# Minibinder design against a putative NUDIX hydrolase

Target, a putative NUDIX hydrolase: MRYSNPTPTVDIILQQGSKVLMIRRKKDPFKGQLALPGGFVNEGETAEDAMKREAMEETSLEVEPIDILGVYSDPRRDPRKHIMSVVFVGIIIGGSGKAGDDAEGIEWVELADIERQQFAFDHITILRDYKKWKASGGTFWSTKRRNE

Starting binder: SLTMEELKALIVILTLVGLQQAGYNEEGYRRTYREIIRLINGMNLPDDEREELHQVVDRVFTEVIRANKAEEAQ

Predicted structure:
Amino acid sequence: MRYSNPTPTVDIILQQGSKVLMIRRKKDPFKGQLALPGGFVNEGETAEDAMKREAMEETSLEVEPIDILGVYSDPRRDPRKHIMSVVFVGIIIGGSGKAGDDAEGIEWVELADIERQQFAFDHITILRDYKKWKASGGTFWSTKRRNE
Amino acid sequence: SLTMEELKALIVILTLVGLQQAGYNEEGYRRTYREIIRLINGMNLPDDEREELHQVVDRVFTEVIRANKAEEAQ
């Protein structure tokens, strides 16, 4: 195809109790900051398949999609290239990790404390939207006004 | 007025009934979750009580989905 397109990815919100699951980044950009588990959508899979696969690969957790929080597509959200993300809310249904156990690279973060953490990309915005979604529902995208 | 324990019991029952009616599949899970969360949010509870009920919903979904997947594997 002659057209240049943004790369599709997924990111995954997994909450257990009062905490959400994050990955501590080991590489630039945003080395040492927290990010949601996620990754590229591969040829031949749906976004929900990518969500399940990435959760297993990155966190060893089996998850079920419950909803789509929104689409995050600001062209500058990833400093490396134009990346868009479909963000899923999931339920943990199996696997080896649990809240309170931090495997290498995995951290469980109090949802109430997100403003005191450093997040990669636009993931702080995603988590703020998730708190709103938990409180009042809705669907979120890059032009949605967040002060209203 | 209902106690928090009575609210939790009600939410469990409504979630289970909702899942039975909507089906034990991704579409049914999504629709039931949205409906129950909307119901809880419409109660205008204090934030801590609302979050407590959300956690009950999450636990019920975890157990039902696990049970359904175990049954499918037989």

All structures and binding outcomes described here are computed predictions, not measurements.

## Contacts along helices 2 and 3

The first design makes the replacement Y33L in the binder's helix 2, where tyrosine rests against target I66 and W133. Binding is predicted to weaken greatly. No reliable bound arrangement emerges, perhaps because leucine cannot cover the surface that the ring does.

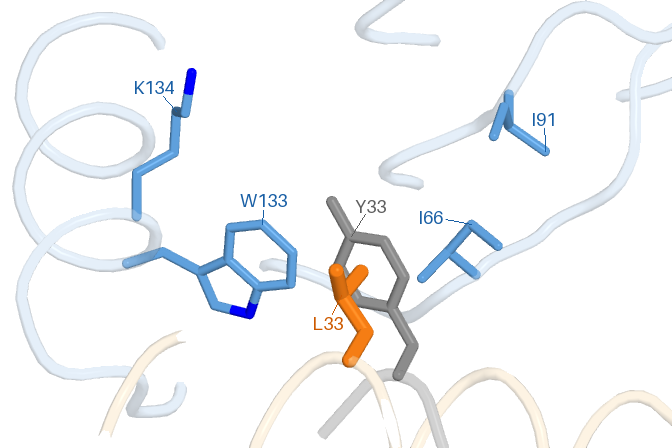
Y33L near target I66, W133 and K134, with the old side chain gray, the new one orange and target residues blue. Dashes in these pictures mark polar contacts in a single prediction; only those that persist from model to model count as bonds in the text.

In helix 3, R66E replaces an arginine that lies against target I93 and hydrogen bonds to its backbone. This is predicted to destabilize the complex severely. The binder's placement becomes uncertain; glutamate is shorter and cannot donate a side-chain hydrogen bond, which may explain the loss.

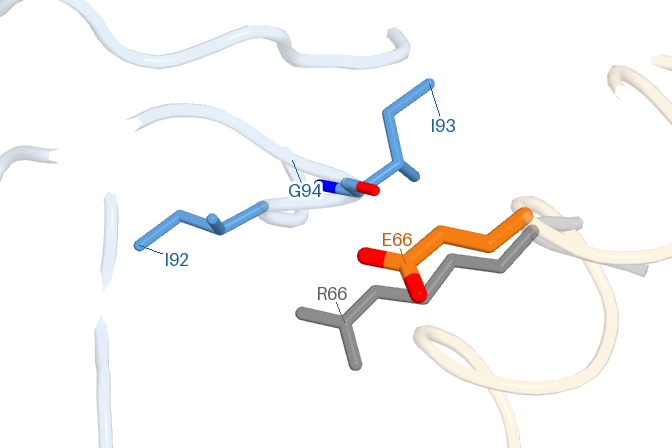
R66E beside target I92, I93 and G94.

E26R changes a helix 2 glutamate that pairs with target K52 but sits near the acidic E48 and E64. The replacement is predicted to strengthen binding, and this design becomes the parent sequence. Arginine forms a salt bridge with E48, while binder R30 takes over R34's bridge to target D67. Suiting the acidic neighbors apparently outweighs repulsion from K52.

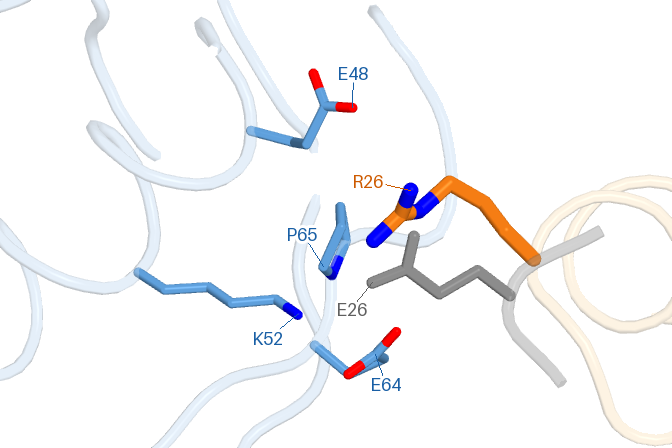
E26R among target E48, K52 and E64.

F61L exchanges the helix 3 ring that contacts target I66. A large drop in binding is predicted. Leucine meets target I91 instead, and binder H54 loses touch with target K134, suggesting that the smaller side chain fills this space poorly.

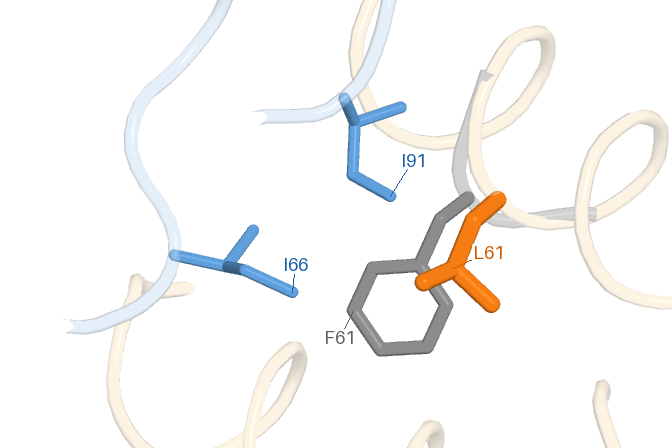
F61L with target I66 and I91.

R26D/R66M replaces the arginines that engage target E48 and the I93 backbone. Together they are predicted to diminish binding sharply. Aspartate puts negative charge near target E64, and methionine keeps the I93 contact without the hydrogen bond. Either could be responsible.

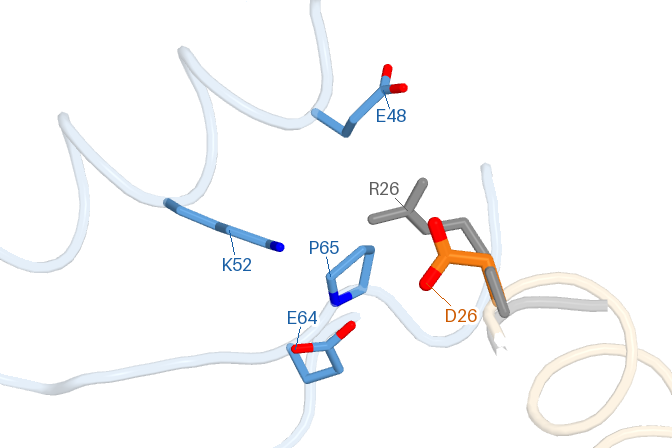
R26D among target E48, K52 and E64.

Y29N alters a helix 2 tyrosine lying against target E64. The design is predicted to weaken binding. Asparagine only grazes target I66, probably offering less surface than the ring did.

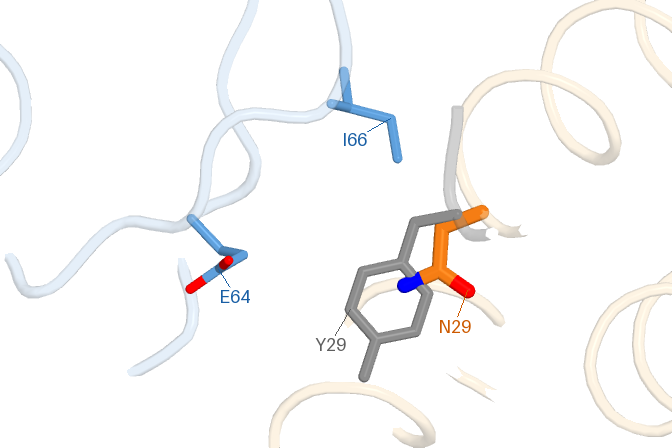
Y29N near target E64 and I66.

R34Q/R66D changes the arginines that hydrogen bond to the backbone at target W133 and I93. The pair is predicted to destabilize the complex greatly. No dependable binding geometry is found. Losing long hydrogen-bond donors is a plausible cause, though the replacements cannot be judged separately.

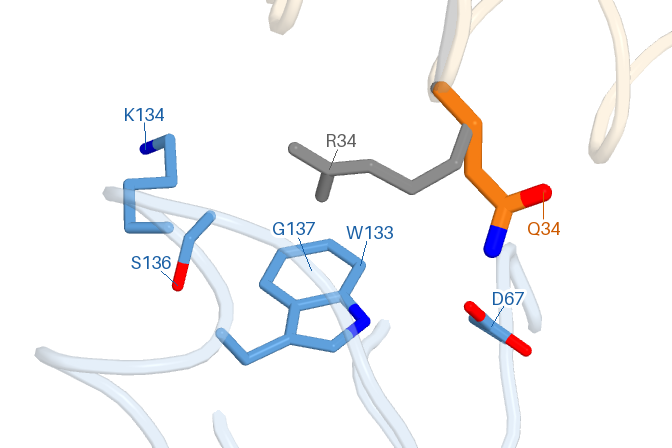
R34Q near target D67, W133 and K134, with the variant laid onto the earlier design's pose.

In R30A/I65F, the binder gives up an arginine paired with target D67 and an isoleucine touching target E64 and I93. Much weaker binding is predicted. Alanine cannot keep the salt bridge, phenylalanine also reaches target I66, and the binder shifts, losing backbone hydrogen bonds to target W133 and K134. Lost charge, added bulk or both may be at fault.

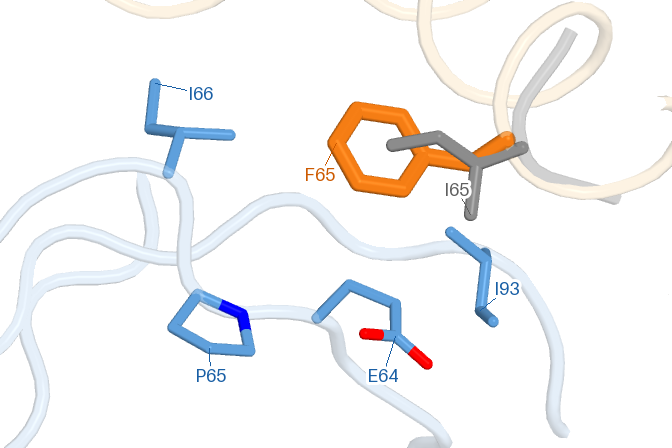
I65F with target E64, I66 and I93.

I37V trims a helix 2 side chain that leans on target K134. This small replacement is predicted to diminish binding heavily. Valine still touches K134, so the contacts do not explain the effect.

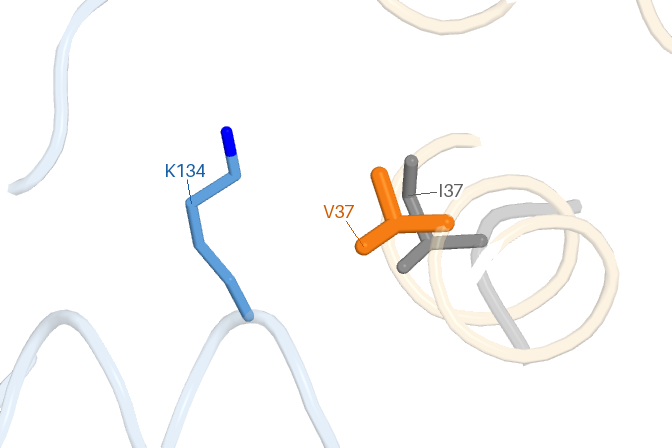
I37V beside target K134.

## Around target Q15, I92 and K134

E51L/T62A changes two helix 3 residues: a glutamate that brushes target Q15 and a threonine hydrogen bonded to the target I92 backbone. The combination is predicted to boost binding greatly and becomes the parent sequence. Leucine lightly touches target Q15 and S18, and alanine skims I91 through I93. Binder Y33 and R34 both gain hydrogen bonds to target K134. The helices may settle more favorably, but neither replacement can be credited alone.

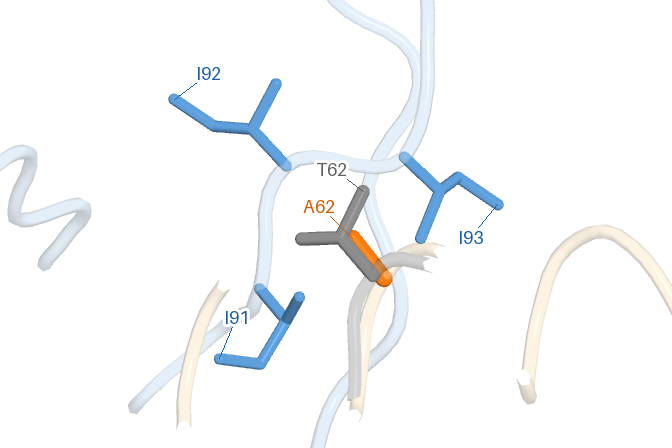
T62A over target I91, I92 and I93.

I37L replaces an isoleucine that now only grazes target K134. It is predicted to leave binding about the same, and the parent sequence stays. Leucine contacts K134 more fully, while binder Y33 loses its hydrogen bond and H54 its contact there. Given the valine result on an earlier parent, side-chain size may matter more than branching.

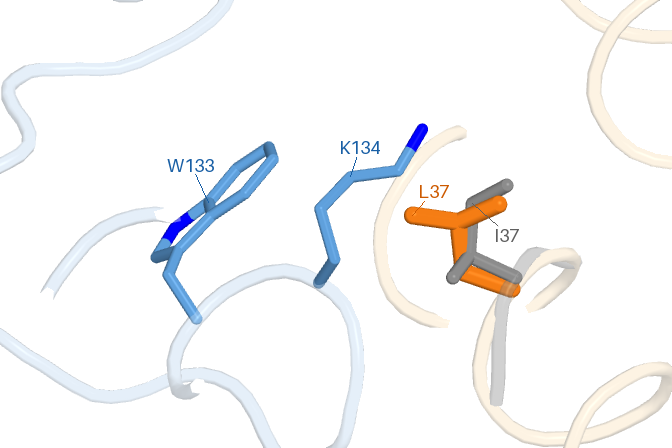
I37L near target W133 and K134.

Q20A, in helix 1, removes a glutamine with no lasting target contact. Predicted binding is essentially unchanged, and the replacement is not kept. Alanine also stays clear of the target, which likely explains the indifference.

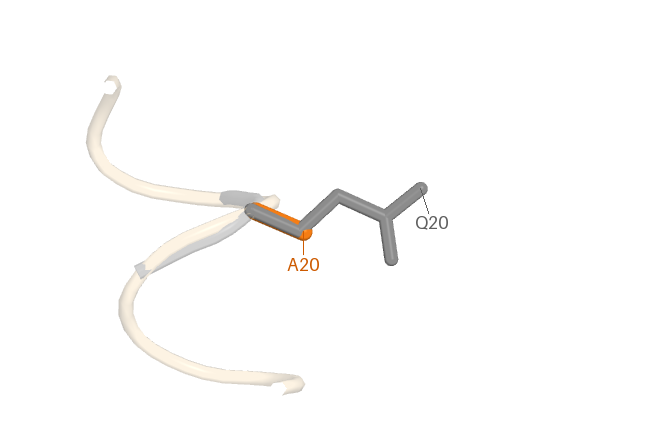
Q20A, with no target residue close enough to draw.

N41E replaces the helix 2 asparagine that hydrogen bonds to the backbone of target K134 and A135. The change is predicted to destabilize the complex. Glutamate touches both residues without those bonds, presumably because it lacks the amide's donor group. Binder Y33 and R34 also lose hydrogen bonds nearby.

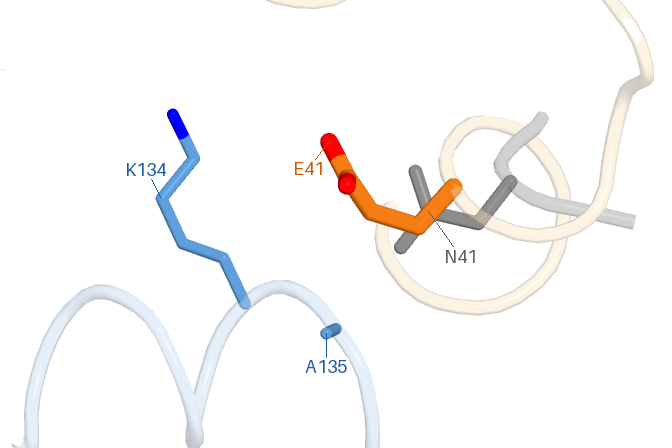
N41E beside target K134 and A135.

## The acidic patch and the surface around target I66

I65Y puts a ring in place of the helix 3 isoleucine that contacts target E64 and I93. It is predicted to weaken binding. Tyrosine adds contact with target I91 and a hydrogen bond to the P65 backbone, but binder R30 leaves target I66 and R34 loses its bond to K134. As may happen with phenylalanine, the bulk seems to disturb helix 2.

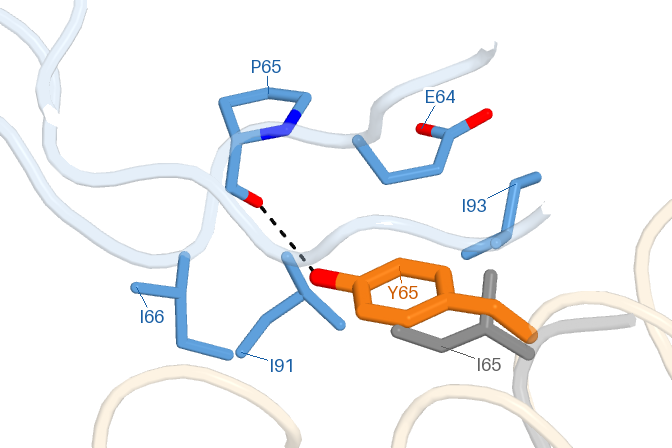
I65Y among target E64, P65, I91 and I93.

Y29H/I65Q replaces that same isoleucine and a tyrosine now in faint contact with target I66. A steep fall in binding is predicted. Histidine makes no persistent contact, glutamine still meets target E64 and I93, and binder R26 loses its bridge to target E48. A polar group may suit I93 poorly, but either replacement could contribute.

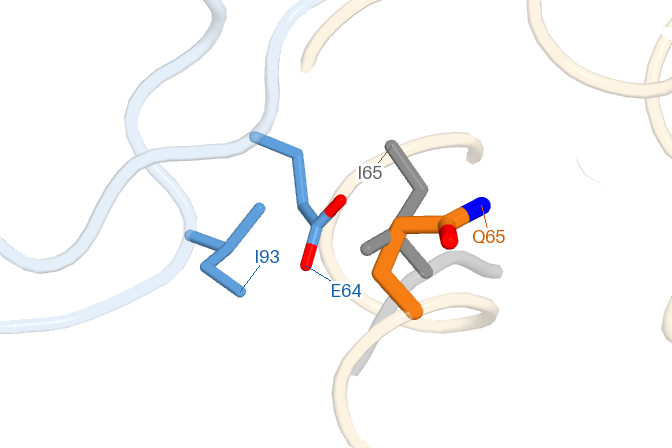
I65Q with target E64 and I93.

R26E restores the starting glutamate in place of the arginine paired with target E48. This is predicted to diminish binding markedly. Like charges now face each other, and binder R34 loses its backbone hydrogen bonds. The result supports a preference for positive charge here.

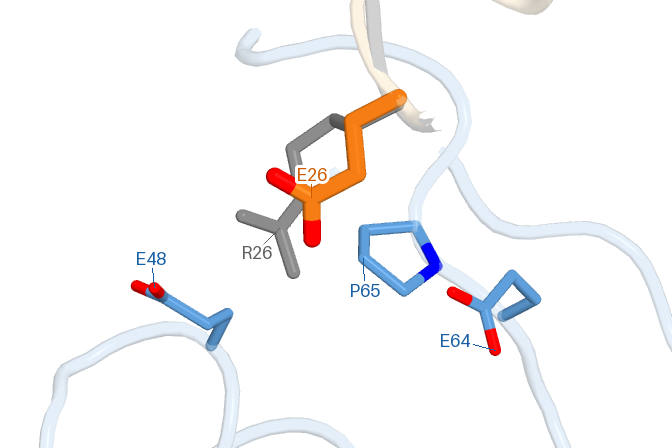
R26E near target E48 and E64.

Y33F removes the hydroxyl from a tyrosine that contacts target I66 and W133 and hydrogen bonds to K134. The complex is predicted to be far less stable. The ring's contacts survive, but the hydrogen bond goes, as do binder R34's bonds to the target backbone. The hydroxyl may help organize this region, although its own bond is probably not the whole explanation, since I37L loses it without evident cost.

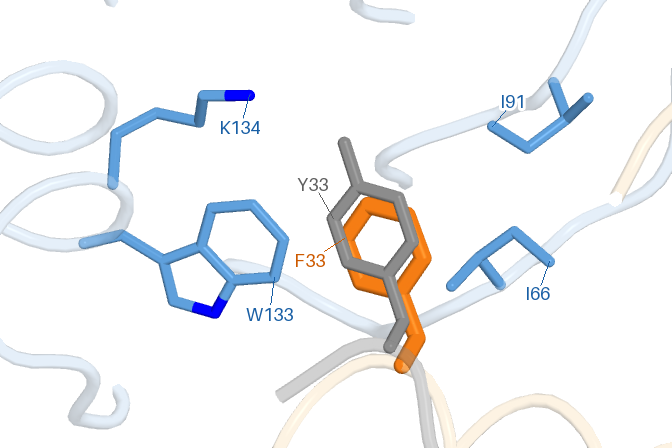
Y33F with target I66, W133 and K134.

## What the predictions favor

The best design carries E26R/E51L/T62A and is predicted to bind much more strongly than the start, with a confidently modelled interface.

Final binder: SLTMEELKALIVILTLVGLQQAGYNREGYRRTYREIIRLINGMNLPDDERLELHQVVDRVFAEVIRANKAEEAQ

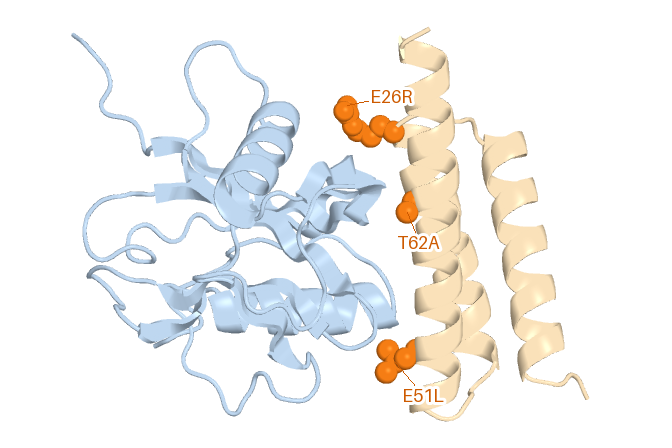
The final complex, with the target pale blue, the binder pale orange and side chains that differ from the start as orange spheres.

On binder helix 2, the predictions favor arginine at 26 facing target E48, tyrosine at 33 against target I66 and W133, and asparagine at 41 bonding to the backbone of target K134 and A135. Tyrosine is also preferred at 29, and isoleucine or leucine at 37. R30 lies over target I66 and D67, and R34 bonds to the backbone of target W133 and K134, though neither is tested alone.

On helix 3, they favor isoleucine at 65 and arginine at 66 against target I93, with L51 and A62 as a pair. Phenylalanine is preferred at 61, even though it is not among the final model's main contacts. H54, Q55, D58 and K69 also meet the target, with K69 bridging to E64, but remain untested.

The models argue against acidic residues at binder positions 26, 41 and 66, smaller side chains at 29, 33, 37 and 61, and aromatic bulk at 65.